The target, a TfoX/Sxy family protein from Actinomycetota (possibly a single domain of it): MTAQTPQEALARRIRRVLAGRQTREVSMFGGLSFMVDESLAVAARRDGSLLVRVDPAERDEVMQRPGAGPALMKSGRAMGDGWLAVAPDAVVDDDAVGFWVDVGLAARPQ

The starting binder, a nanobody numbered sequentially along its chain: EVQLVESGGGVVQPGGSLRLSCVASRITVSLNSMAWYRQTPGNQRDWLATIYRGGIPGYADSVKGRFTVSRDNAKNTVYLQMNSLRPEDTALYYCRDKNNNYWGQGTLVTVSS

Folding the sequences together gives this model.
């Protein structure tokens, strides 16, 4: 039997938290993006980390939470002030995922 | 139509306190990220605090430790408790539903001797 990958486990948690919303999942470059109102809110990365869209004004505050840090491209360069990443061990339960999904939903372009 | 109505602004001396209220209609505050902003003439609105739908607050550094955001779900109301007020806190204060991008009309806070 094939074990569930970290990405698949995280994606399941995200789906539970987003239940009841119209969402669209987009698989790209090994990541699984969760689109709400045609805007990316969060993505499950292959390594089980969570990519989160964030309001730049709130980024420094929410980045102080456990496991949060700069979102990096494969090159190692930061993705900018509208993004953060959350380590896999900080998104293992639905409450933690729920907080970060809410951050992403609140940060979508208006 | 959705309305956010701020109240509780006024004139207060430095070191004083005020509590602002934001009463919402046609949205449920506990299902949305609700935020407070302020604006001085000629400047953009500055983010102050957000209460995320799970009840977790976040604050801008300029107000952390002095301001507290909270909500009363039964009254569909969001609050901003402002303590240790300073003259630089003088501004028009706005409530915002971040998920749906609705803004209130603002309530004026003046901190002066």
């Amino acid at each position: 039997m094939t074990a569930q990958t970290p990405q698949e486990a995280l994606a399941r948690r995200i789906r539970r938290v987003l239940a009841g919303r119209q969402t669209r999942e987009v698989s790209m470059f090994g990541g699984l993006s969760f689109m709400v109102d045609e805007s990316l809110a969060v993505a499950a990365r292959r390594d089980g980390s969570l990519l989160v869209r964030v309001d730049p004004a709130e980024r420094d505050e929410v980045m102080q939470r456990p496991g949060a840090g700069p979102a990096l491209m494969k090159s190692g360069r930061a993705m900018g002030d509208g993004w953060l990443a959350v380590a896999p061990d900080a998104v293992v339960d639905d409450d933690a995922v729920g907080f970060w999904v809410d951050v992403g939903l609140a940060a979508r372009p208006q | 139509e959705v309305q956010l109505v701020e109240s509780g602004g006024g004139v207060v001396q430095p070191g004083g306190s005020l509590r602002l209220s934001c009463v919402a209609s046609r949205i449920t505050v506990s299902l949305n990220s609700m935020a407070w902003y302020r604006q001085t003439p000629g400047n953009q609105r500055d983010w102050l605090a957000t209460i995320y739908r799970g009840g977790i607050p976040g604050y801008a550094d300029s107000v952390k430790g002095r301001f507290t955001v909270s909500r009363d779900n039964a009254k569909n109301t969001v609050y901003l408790q402002m303590n240790s007020l300073r003259p630089e806190d003088t501004a028009l204060y706005y409530c915002r539903d971040k998920n749906n991008n609705y803004w209130g009309q603002g309530t004026l806070v003046t901190v002066s001797s």

The site on the target combined helical residues (A57, E58, E61, V62, F99, D102, V103, L105 and A106) with loop residues (R21, D55, R65, R108 and Q110). It set acidic side chains around a hydrophobic patch, with arginines in the loops nearby. The nanobody approached it mainly through CDR2 and CDR3, while framework W47 lay against target A57 and E58 and framework K64 formed a salt bridge with target E61. All structures here were predicted, and every verdict on binding was computed from those models rather than measured.

Round 1 made the mutations Y52L and N99D in the starting nanobody. Y52, in CDR2, had hydrogen-bonded to target E58 and rested against V62, F99, D102 and V103, whereas N99, in CDR3, had only grazed the target. The pair was predicted to impair binding severely, and no reliable complex emerged. Leucine lacks the ring and hydroxyl of tyrosine, and aspartate brings negative charge to an acidic site, so either could have been responsible.

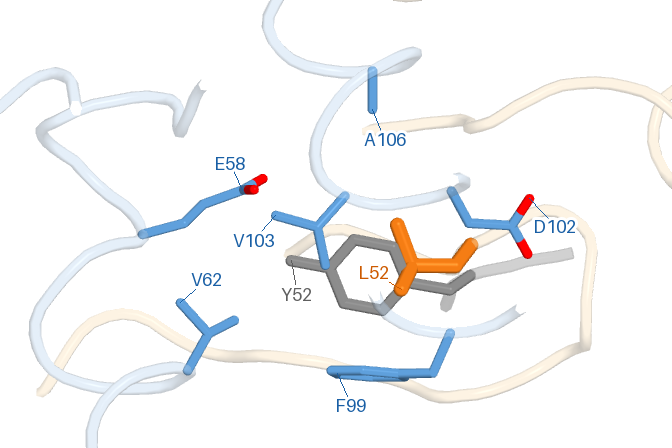
Y52L near target E58, V62 and F99, with the old side chain gray, the new one orange and target residues blue. Throughout, dashed lines are the polar contacts of just the one model drawn; some don't hold up in repeat predictions, and the text doesn't count them.

Round 2 combined S33R, T50I, R53I and G58N. S33 in CDR1 had hydrogen-bonded to target D102. In CDR2, T50 had hydrogen-bonded to target E58, R53 had formed a salt bridge with D102, and G58 had brushed E61. The variant ranked far lower and could not be placed with confidence. Removing several polar partners while enlarging small residues may have spoiled the fit.

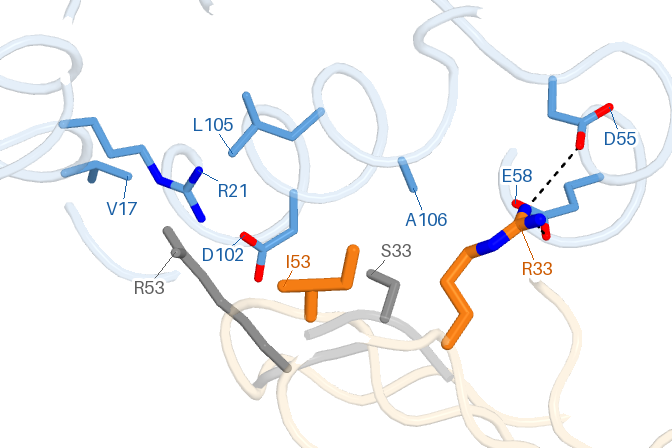
S33R and R53I with target R21, E58 and D102.

Round 3 tried R53E, I56P, K98R and N99S. Besides R53 and the lightly engaged N99, this altered I56, which lay on target F99, and CDR3 residue K98, which paired with target D55 and E58 and touched A106. Binding was predicted to be impaired, and the pose was uncertain. A glutamate facing target D102 or a proline constraining CDR2 was a plausible cause, but the mutations could not be judged separately.

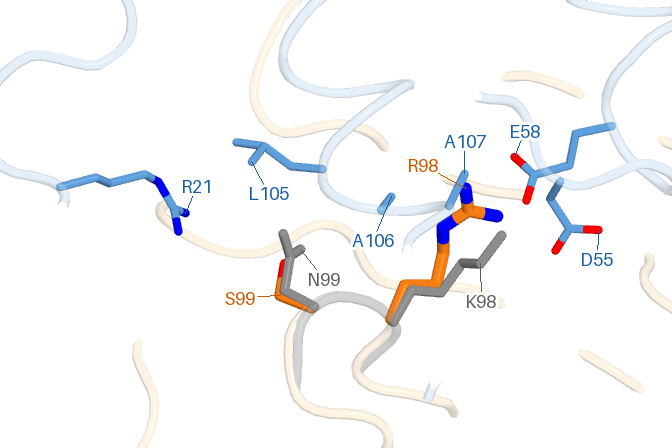
K98R and N99S laid onto the earlier pose, near target R21, D55 and E58.

In round 4, R53D replaced the arginine paired with target D102, and N101T replaced a CDR3 residue resting on target Q110. The design ranked far lower, with no dependable pose. Exchanging attraction to D102 for repulsion may have contributed.

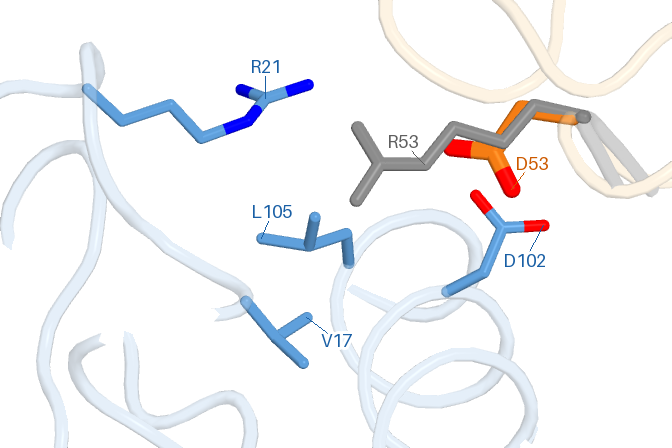
R53D laid onto the earlier pose, beside target R21 and D102.

Round 5 introduced R53K, P57Y, R96H and N99F. Apart from R53, the old residues had made only glancing contact, P57 with target E61, R96 with Q110, and N99 with R21, L105, A106 and R108. The set was predicted to impair binding greatly, and the model found no convincing arrangement. Since lysine preserved the charge at 53, the new rings may simply have been hard to accommodate.

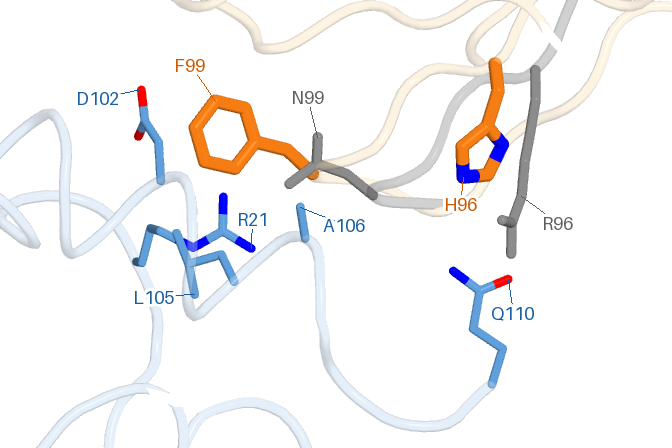
N99F and R96H with target R21, L105, A106 and Q110.

Round 6 made T50V, P57T, G58D and Y59L. T50 had supplied a hydrogen bond to target E58, and the other three had skirted target E61. This variant ranked far lower and had no trustworthy pose. Valine cannot make threonine's hydrogen bond, and the new aspartate may have been repelled by the target's glutamates.

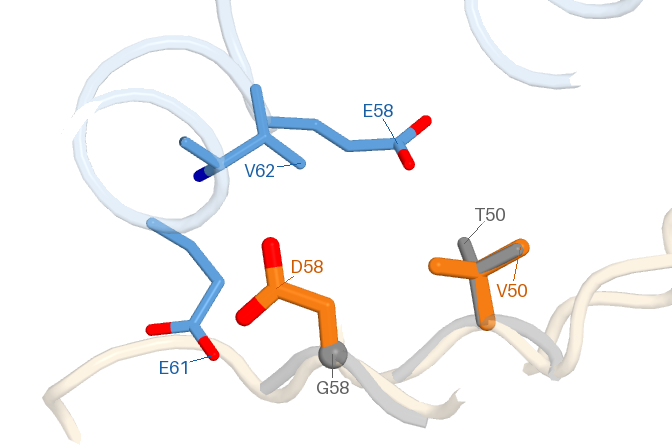
G58D and T50V laid onto the earlier pose, facing target E58, E61 and V62.

Round 7 paired L31G with K98R. L31, in CDR1, had made no lasting target contact, while K98 had bridged to target D55 and E58. The pair was predicted to improve binding and became the running best. The pose shifted, and R98 kept the salt bridge to E58 and the contact with A106, gave up D55, and added a backbone hydrogen bond with target R108. Binder R96 now lay on A106 and hydrogen-bonded to its backbone, although T50 lost its bond to E58 and Y52 its contact with V103. Arginine's longer reach may have favored this seating, but the glycine could also have helped by relaxing CDR1.

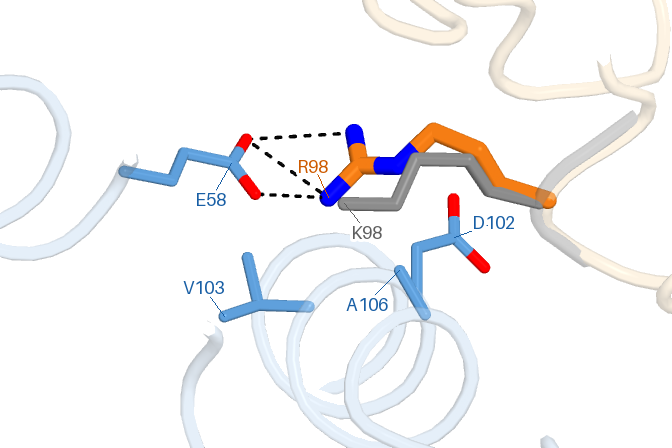
K98R near target E58, D102 and A106, with the old binder laid onto the new pose.

Round 8 applied V29I and N99G to that design. V29, in CDR1, had no steady partner, while N99 now made backbone hydrogen bonds with target R21 and R108 and a hydrogen bond to D102. The rank was essentially unchanged, and neither mutation was kept. G99 retained the backbone bonds but lost the one to D102, which also lost its salt bridge with binder R53 while gaining one with R98 and a hydrogen bond from S33. These exchanges apparently balanced.

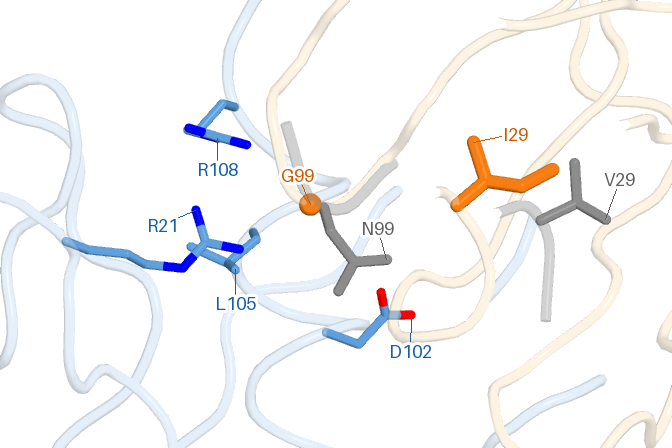
N99G and V29I, shown with target R21, D102 and R108.

Round 9 tested Y52K and R53K. Y52 had bonded to target E58 and covered V62 and F99, and R53 had paired with D102. Predicted binding was badly impaired, with no secure pose. Although lysine complements an acidic surface, it was probably a poor replacement for a ring lying on hydrophobic residues.

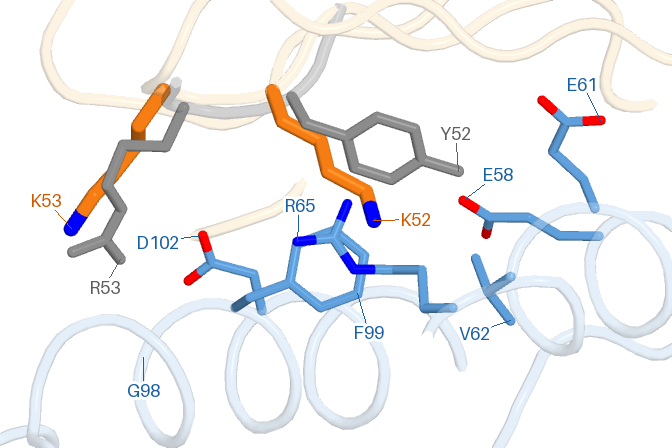
Y52K and R53K laid onto the earlier pose, by target E58, V62, F99 and D102.

Round 10 made Y59L and N100H at the margins, where Y59 had brushed target E61 and N100 had brushed R21 and R108. The variant ranked lower. Both new residues made the same faint contacts, and binder T50 even regained its bond to target E58, so the contacts did not explain the decline.

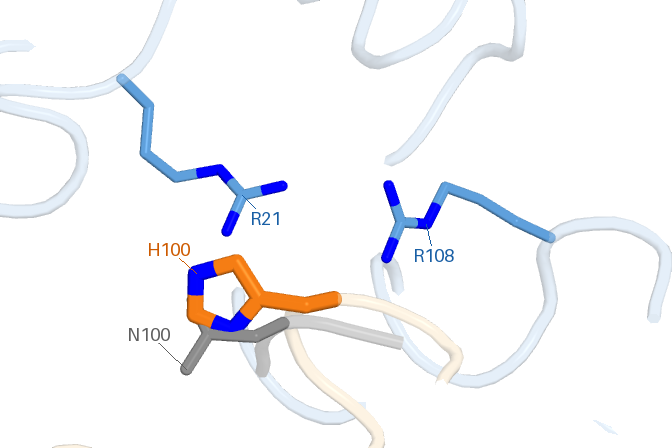
N100H beside target R21 and R108.

Round 11 combined V29I, R53T, P57L and N99G. V29 had no regular contact, R53 had paired with target D102, P57 had grazed E61, and N99 had bonded to R21, R108 and D102. The design ranked higher, and all four mutations entered the running best. T53 only skimmed target F99, L57 still grazed E61, and G99 kept the backbone bonds. As in round 8, D102 gained a hydrogen bond from binder S33 and a salt bridge with R98. Because V29I and N99G together had been neutral, the gain pointed to R53T, P57L or both, perhaps through a better-seated CDR2. The salt bridge from position 53 was evidently dispensable here.

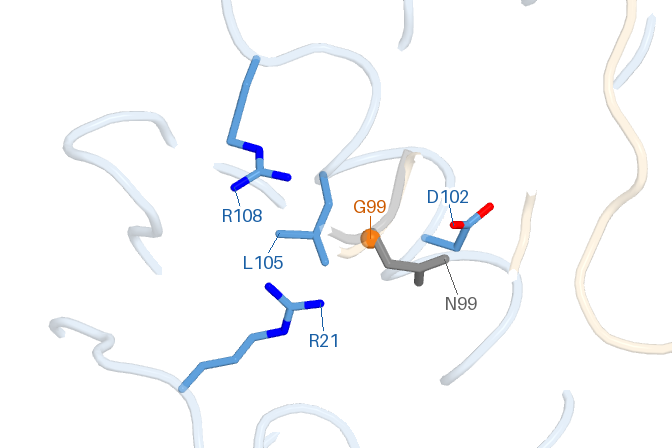
N99G among target R21, D102, L105 and R108.

Round 12 made Y52L and N100E. Y52 had still been bonded to target E58 and lying on V62 and F99, while N100 had lightly touched R21 and R108. The mutations were predicted to impair binding sharply and gave no credible complex. Y52L was shared with round 1, which cast more suspicion on the loss of tyrosine.

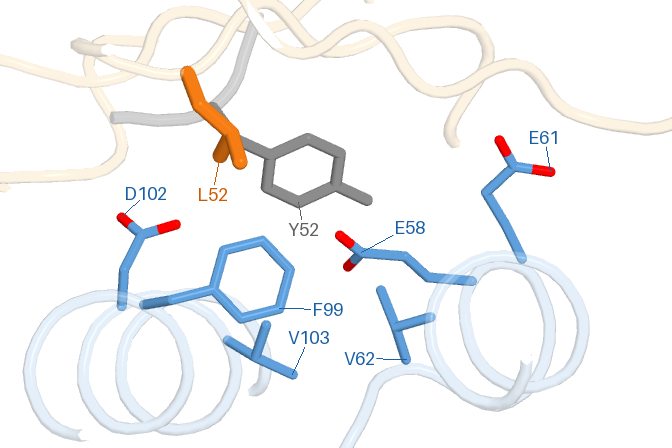
Y52L laid onto the earlier pose, over target E58, V62 and F99.

Round 13 brought together Y52K, I56E, R98Y and N101W. Alongside Y52, it replaced I56, which grazed target R65, N101, which rested on R108, and R98, which formed salt bridges with E58 and D102. The variant ranked far lower, its placement unresolved. Both CDR2 and CDR3 had lost their main link to target E58, a likely explanation.

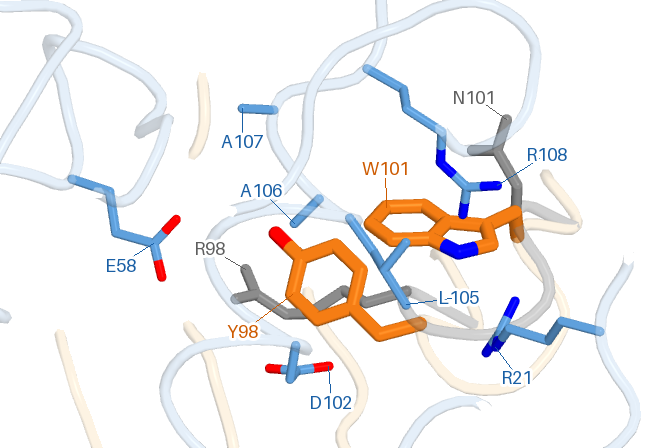
R98Y and N101W laid onto the earlier pose, near target E58, D102 and R108.

Round 14 tried S33Y, Y52L, L57V and G58M. S33 had bonded to target D102, Y52 had spanned E58, V62 and F99, and L57 and G58 had bordered E61. A large impairment of binding was predicted, again without a reliable pose. Beyond the missing ring at 52, bulk at the formerly small positions 33 and 58 may have crowded the interface.

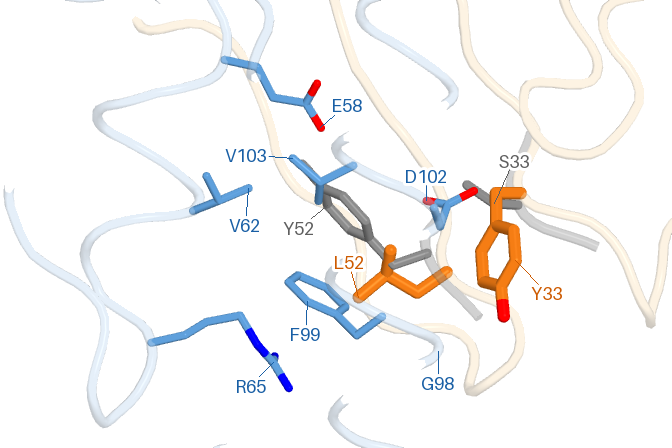
Y52L and S33Y laid onto the earlier pose, with target E58, F99 and D102.

In round 15, Y52N replaced the tyrosine on the target's hydrophobic patch, and G99E replaced the glycine that made backbone bonds with target R21 and R108. The design ranked far lower and could not be docked convincingly. Asparagine can donate a hydrogen bond but probably lacked the reach and surface of tyrosine, while the glutamate may have clashed in charge with target D102.

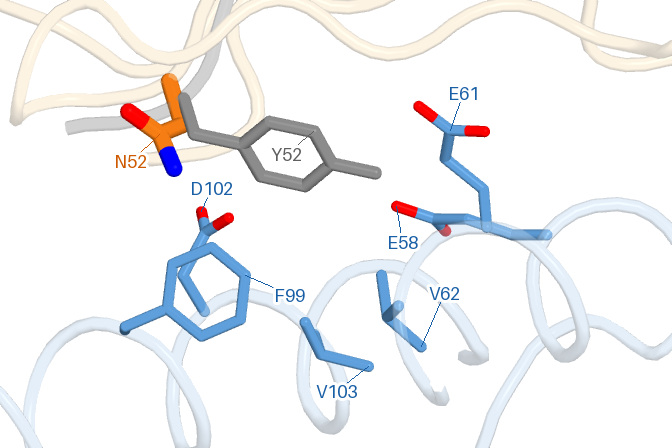
Y52N laid onto the earlier pose, near target E58, V62 and F99.

Round 16 paired Y52S with G58V, changing the tyrosine that engaged target E58, V62 and F99 and the glycine next to E61. The pair was predicted to impair binding heavily. In the modelled complex, S52 made no consistent target contact and V58 lay against target F99. Binder D61 gained a backbone hydrogen bond with target E61, but the like charges came close. The valine's new contact seemingly could not replace what the tyrosine had provided.

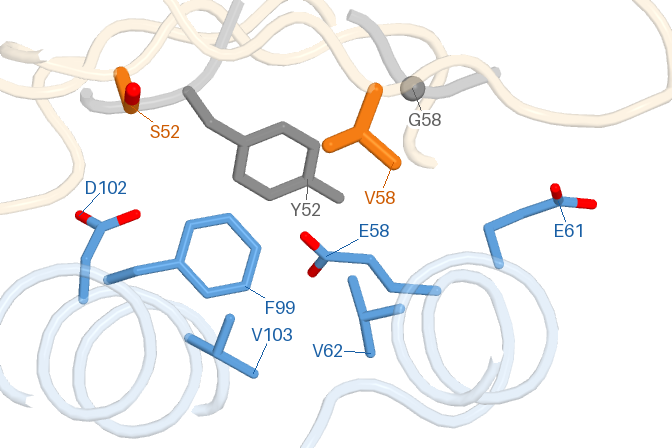
Y52S and G58V with target E58, E61, V62 and F99.

Round 17 made I56T and G99S. I56 had just reached target R65, and G99 had made backbone bonds with R21 and R108. Predicted binding stayed about the same, and the running best was retained. T56 gained a hydrogen bond to R65, while S99 kept the bond with R21 but lost that with R108, so gain and loss may have cancelled.

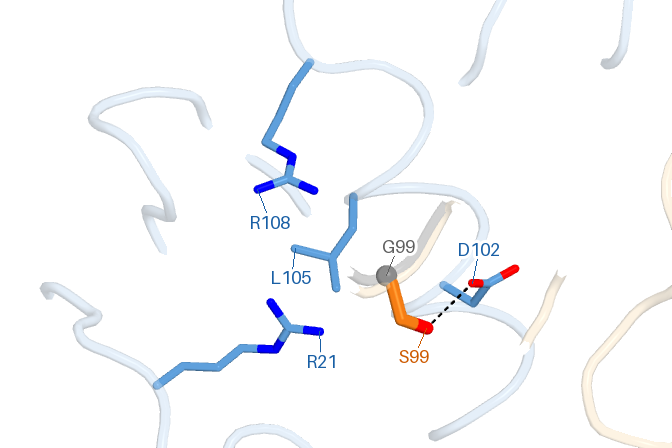
G99S near target R21, D102 and R108.

The best design overall was that of round 11, carrying V29I, L31G, R53T, P57L, K98R and N99G. It ranked far higher than the starting nanobody, and its interface was predicted with confidence.

Its sequence: EVQLVESGGGVVQPGGSLRLSCVASRITISGNSMAWYRQTPGNQRDWLATIYTGGILGYADSVKGRFTVSRDNAKNTVYLQMNSLRPEDTALYYCRDRGNNYWGQGTLVTVSS

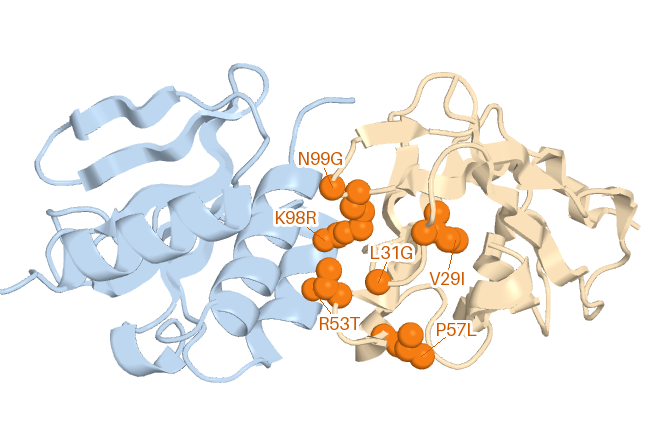
The whole final complex, with the target pale blue, the binder pale orange and side chains that differ from the start as orange spheres.

The predictions favored a binder that covered the target's hydrophobic patch while satisfying the acids around it. Tyrosine at binder position 52 did both, with its ring on target V62 and F99 and its hydroxyl suited to E58. Every variant without it ranked far lower, though each carried other mutations too. Arginine at 98 linked target E58 and D102, supported by the small hydroxyl side chain of S33 at D102 and by R96 at the A106 backbone. Glycine at 99 allowed backbone bonds with target R21 and R108, with asparagine or serine appearing tolerable, and position 53 needed no charge. Binder W47, K64, N101 and W103 completed the interface, against target A57, E61, R108 and Q110 respectively.

The models argued against replacing Y52, adding acidic residues near the target's carboxylates, or enlarging binder S33 and G58. Those cautions came from combined mutations, and so described patterns more than the cost of any single change.